# A minibinder against an actinomycete methyltransferase

The target is a class I SAM-dependent methyltransferase from Actinomycetes. The site combines a largely helical stretch near its C-terminus with two segments earlier in the chain.

Target sequence: MGEPVSLGEVQETLLIPLYGRARDAGDTRSILGDDMAVKLVEEIDYDFAKFTGPSLGGAVLRASIFDQYVRDFLDEHPDGTVVDLGCGLSTRFDRLDNGRVRWFDLDVDDTMALRRKFFEDTTRYTMIAGSLFSTEWYEQVRERSGPVFLLSEAVLLYFPPEEVNAVLGQLAQAFPSTPLAFDTGGPIMMNNQDRNPDFRQVPARMKWVCEDPRTLEQFGLALVESRTFASPQREVASRWPAKHRYGMRALSWFPPVRTYKLNLFRTEMSEPS

The binder has 65 residues and three helices.

Starting design: MSDKDLEYLARGSKPTLSSLKKMYKEHKEILEEMEEDGESEEAIEFMRSLIRNAEKLMRKIHRAQ

All structures and binding effects here are model predictions, and experiments might show otherwise. Each round makes one replacement in the incumbent, the best design so far. Residues numbered above 65 are always the target's, as are T52, G53 and P54; all others are the binder's.

## Contacts along the three helices

Does E26Q, in helix 2, improve binding to the target? No, predicted binding is about the same, and the incumbent stays. Glutamate hydrogen-bonds to the target's W253. Glutamine keeps that bond and adds others to S252 and the R249 backbone, so extra hydrogen bonds need not bring a gain.

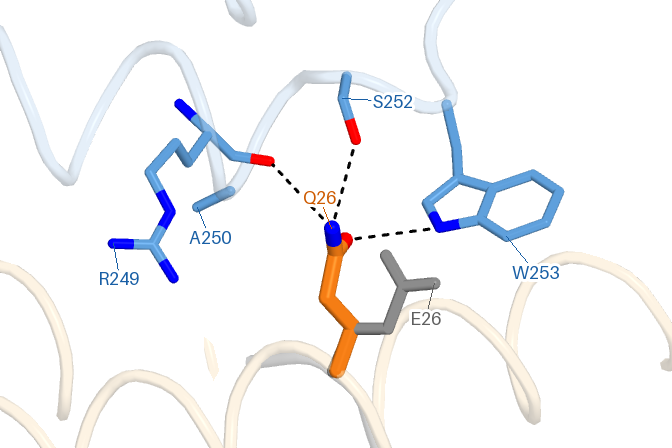
E26Q beside the target's R249, A250, S252 and W253, with the old side chain gray, the new one orange and target residues blue. Here and below, any dashes link polar atoms that lie close in one sampled model; the text counts only contacts that most of the models share.

Could A43S, in helix 3, strengthen binding? No, binding is expected to stay level, and alanine remains. Both small side chains only graze the target's K243, so the added hydroxyl seems to have little to work with.

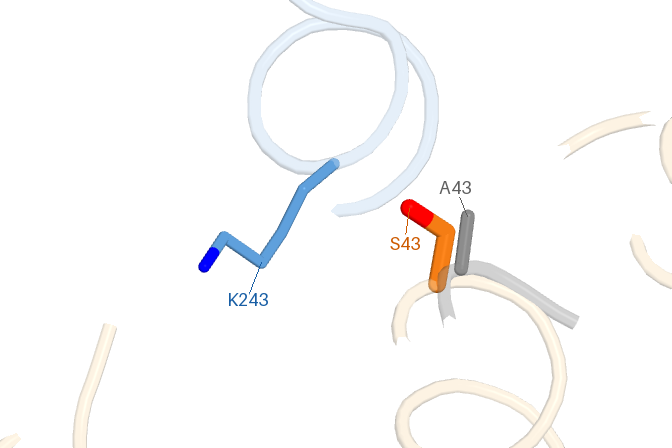
A43S near the target's K243.

What does D5N, in helix 1, do to affinity? It raises predicted affinity, and this variant becomes the incumbent. Aspartate rests against the target's P54. Asparagine also meets G53 and hydrogen-bonds to the T52 backbone, plausibly because its amide can donate a hydrogen bond where a carboxylate cannot. Nearby, L6 and L9 gain contact with F254, and R11 with N192.

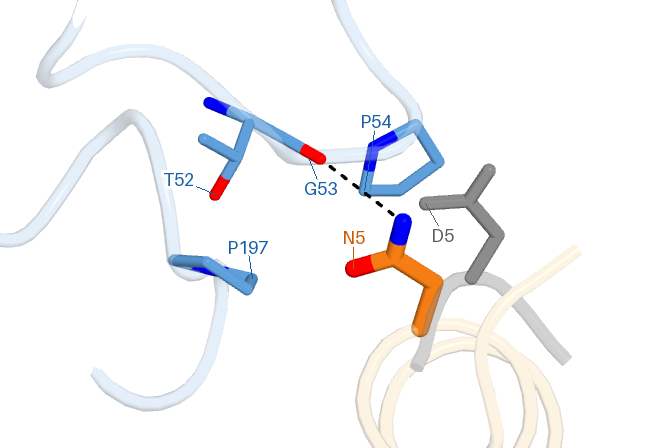
D5N with the target's T52, G53, P54 and P197.

Does F46E, in helix 3, help, hurt or make no difference? It hurts predicted binding badly and is dropped. Phenylalanine only brushes the target's G247 and L251, yet with glutamate the binder cannot be placed reliably. Those light contacts hardly explain the loss; a charge may be costly in these nonpolar surroundings, or the ring may support the binder's fold.

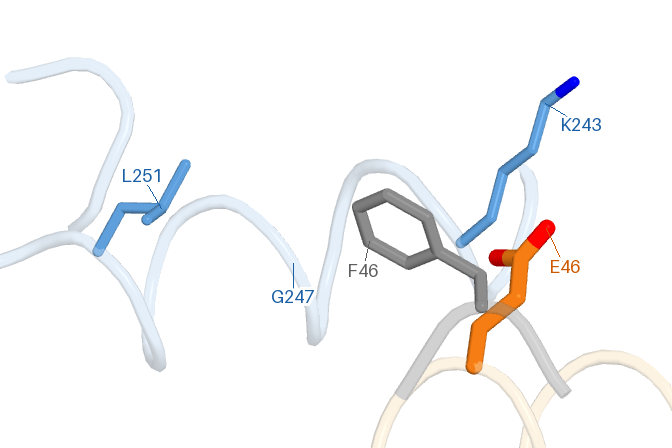
F46E with the target's K243, G247 and L251.

How does binding shift, if at all, with E26Y? It shifts downward in the prediction, so glutamate stays. The hydrogen bond to the target's W253 disappears, and tyrosine merely skims R249, S252 and W253. L6 and L9 also lose F254, suggesting that the bulky ring changes how the binder sits.

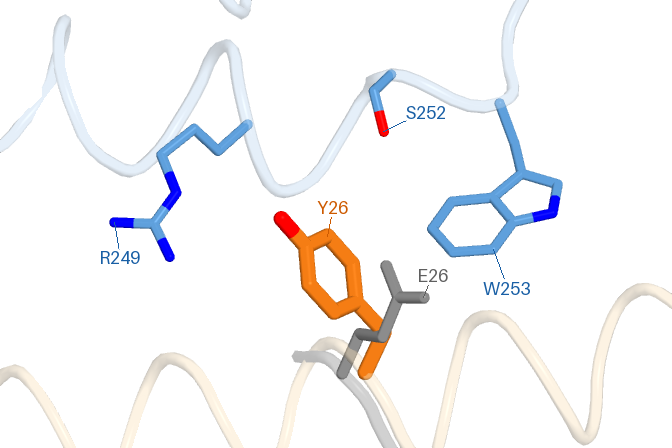
E26Y with the target's R249, S252 and W253.

## The target's 52–54 segment and the surface around Y246

Is N5P an improvement? No, it is a predicted regression, and asparagine is retained. In place of the hydrogen bond to the target's T52 and the contacts with G53 and P54, there is no dependable binding arrangement. Proline cannot donate that bond and may also distort the start of helix 1.

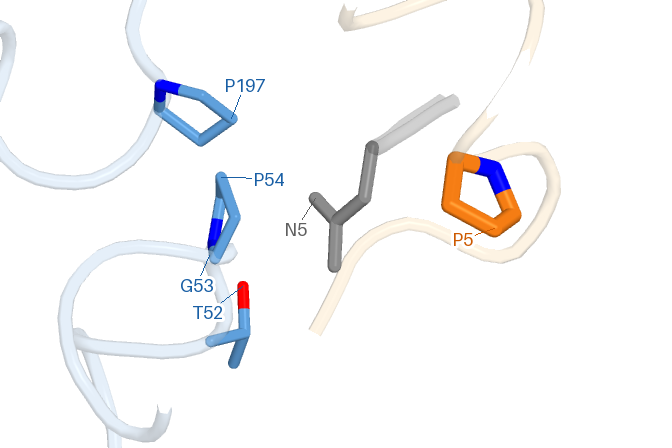
N5P laid onto the earlier design's pose, with the target's T52, G53, P54 and P197.

Could E39Y, in the loop between helices 2 and 3, boost binding? No, it is predicted to reduce binding sharply and is discarded. Glutamate lies against the target's A242 and Y246 and forms a salt bridge with R245. Tyrosine removes the negative charge, a plausible reason why the modelled complex becomes uncertain.

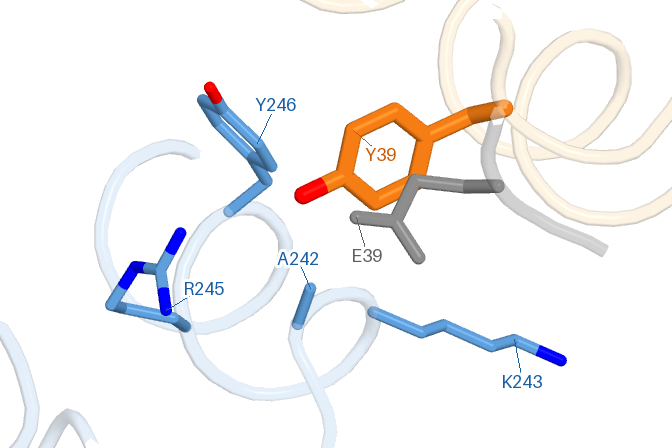
E39Y with the target's A242, K243, R245 and Y246.

What happens to affinity with I30V, in helix 2? Predicted affinity falls steeply, so isoleucine stays. It nestles among the target's Y246, R249 and A250, whereas the valine variant has no trustworthy placement. Valine is just one carbon smaller, which suggests that this spot needs to be filled closely.

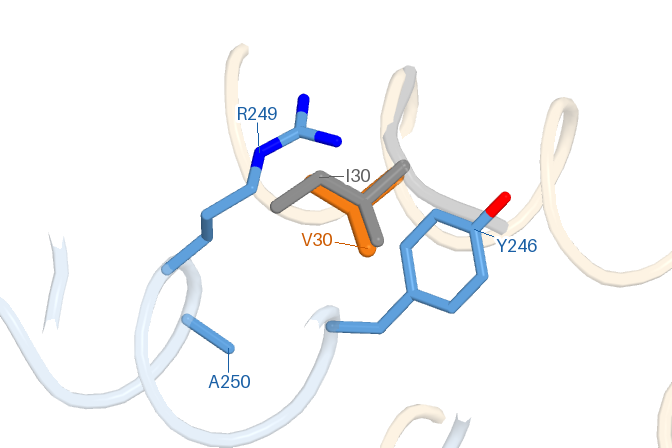
I30V with the target's Y246, R249 and A250.

Is M47V, in helix 3, helpful, harmful or neutral? It helps greatly in the prediction and joins D5N in a new incumbent. Methionine contacts the target's A250, while valine contacts Y246. L50 now reaches G247, Y8 reaches N192, and R11 makes a backbone hydrogen bond with N192. The compact side chain may let the whole binder settle more snugly.

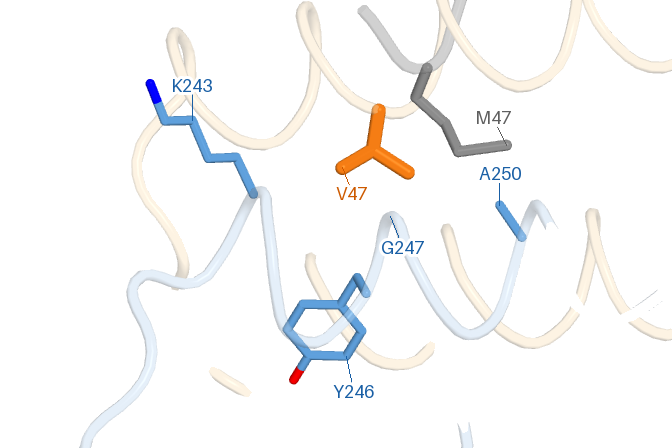
M47V with the target's K243, Y246, G247 and A250.

## The first loop and the surface around W253 and F254

Does binding shift with K14Q, in the loop after helix 1? Predicted binding hardly moves, and lysine remains. Neither side chain keeps in contact with the target, which probably explains why removing the charge matters so little.

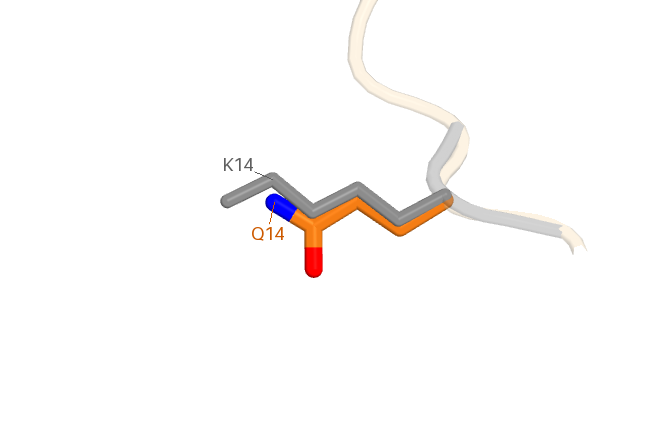
K14Q, with no target residue close enough to be drawn.

Does E26Y improve binding now that V47 is present? No, it is a large predicted regression and is set aside. Tyrosine now lies against the target's R249 and W253 and hydrogen-bonds to the R249 backbone, but the bond to W253 is again lost. N5 also loses its bond to T52, and L9 leaves P54 and P256. In both backgrounds, the ring appears to disturb helix 1's contacts.

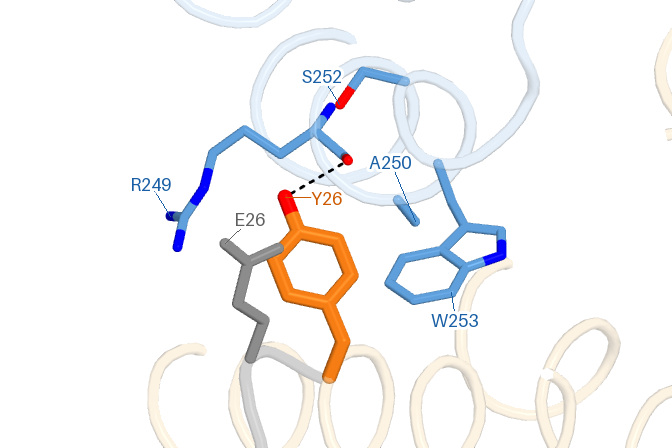
E26Y with the target's R249, A250, S252 and W253.

Could L9E, in helix 1, tighten binding? No, it is expected to weaken binding severely, and leucine is kept. Leucine touches the target's P54, F254 and P256, while the glutamate variant finds no convincing position. These nonpolar rings offer a carboxylate little to compensate for leaving water.

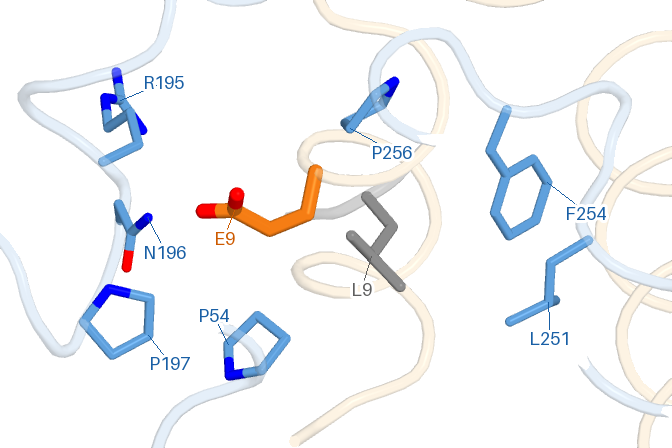
L9E laid onto the earlier design's pose, with the target's P54, R195, N196, P197, L251, F254 and P256.

What does K22E, in helix 2, do to affinity? Nothing meaningful; predicted affinity holds steady, and the incumbent stands. Both residues lean on the target's W253. Since reversing the charge changes so little, the contact probably relies on the carbon part of the side chain.

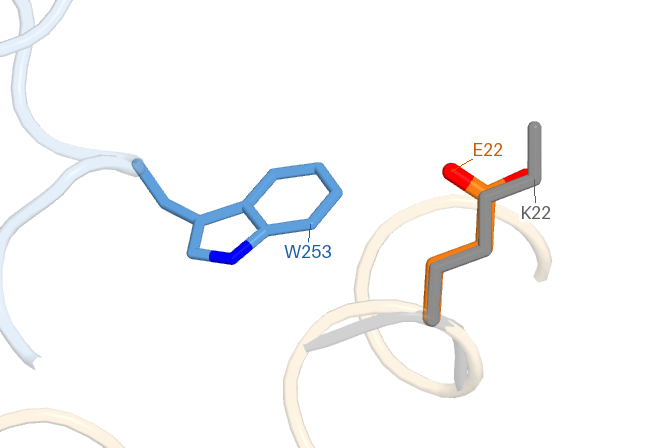
K22E beside the target's W253.

## Side chains facing the target's 242–256 stretch

Does V47I help, hurt or leave things level? It hurts predicted binding greatly, so valine stays. Valine sits against the target's Y246, but isoleucine only grazes Y246, G247 and A250. Along helix 3, L50 loses G247, I51 loses A250 and the binder's A54 loses F254. With methionine also poorer than valine, space here seems tight.

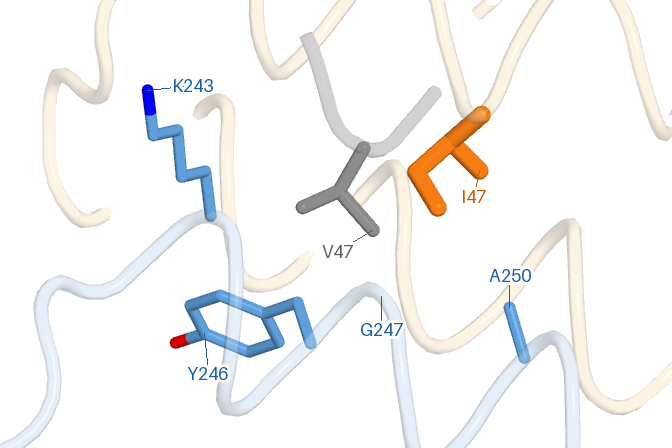
V47I with the target's K243, Y246, G247 and A250.

Which way, if any, does E39I move binding? Predicted binding moves downward, and glutamate is retained. Isoleucine preserves the contacts with the target's A242 and Y246 but cannot form the salt bridge to R245. N5's bond to T52 and L9's contacts with P54 and P256 also go. Together with E39Y, this suggests that the charge matters.

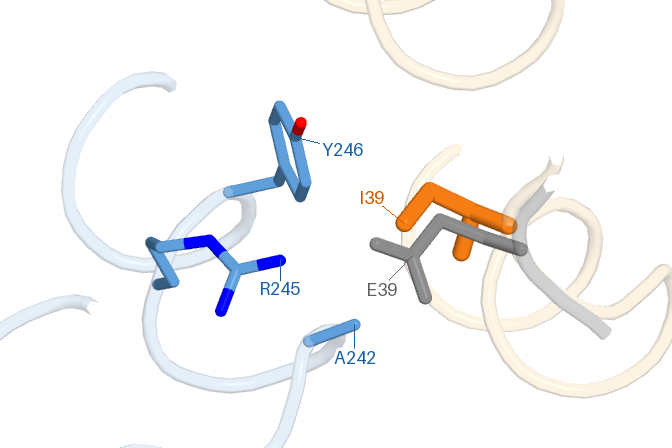
E39I with the target's A242, R245 and Y246.

Does L6M, in helix 1, represent an improvement? No, predicted binding is neither better nor worse, and leucine remains. Leucine touches the target's L251 and F254, and methionine only F254. Either nonpolar side chain seems adequate.

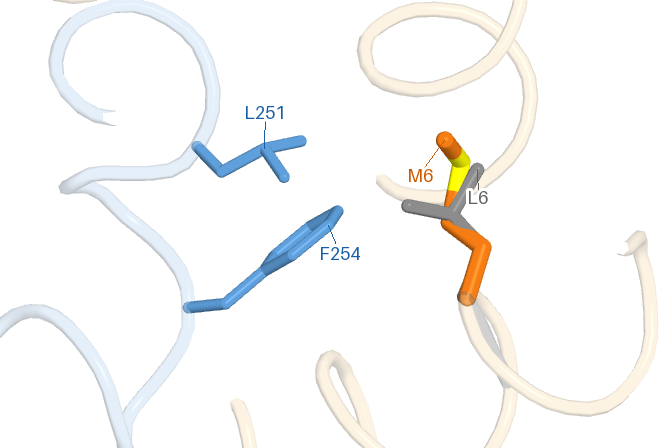
L6M with the target's L251 and F254.

Could M23F, in helix 2, boost binding? No, it is predicted to reduce binding a great deal and is dropped. Both side chains contact the target's W253, so the local contacts do not explain the loss. Farther away, L9 trades P54 and P256 for L251, and R11 loses its backbone bond to N192. The rigid ring may shift the binder where flexible methionine adapts.

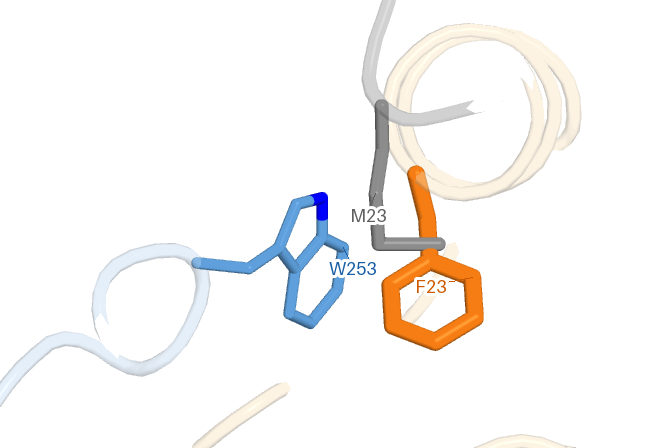
M23F beside the target's W253.

## What this target wants from a binder

The best design carries D5N and M47V. It is predicted to bind far better than the start, with a confidently modelled interface.

Final design: MSDKNLEYLARGSKPTLSSLKKMYKEHKEILEEMEEDGESEEAIEFVRSLIRNAEKLMRKIHRAQ

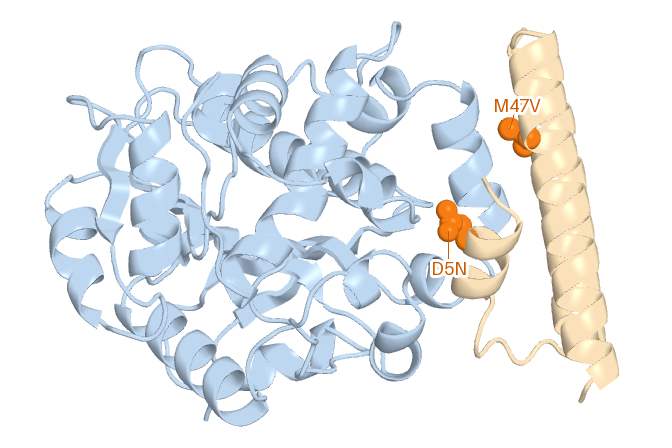
The final complex, with the target pale blue, the binder pale orange and side chains that differ from the start as orange spheres.

The predictions favor closely fitted nonpolar side chains: leucine at position 9 against the target's P54, F254 and P256, methionine at 23 against W253, and isoleucine at 30 and valine at 47 against Y246. Phenylalanine is preferred to glutamate at 46.

Among polar contacts, they favor asparagine at 5 for the target's T52 backbone, glutamate or glutamine at 26 for W253, and glutamate at 39 for R245. H27, E33 and D37 also make polar contacts, to A250, R249 and Y246 respectively, but their importance is untested. Positions 6, 14, 22 and 43 each tolerate the one replacement tried.

The predictions argue against negative charge at 9 or 46, proline at 5, aromatic rings at 23 or 26, and loss of the charge at 39. Size matters in both directions: one carbon fewer at 30, or one more at 47, sharply weakens predicted binding.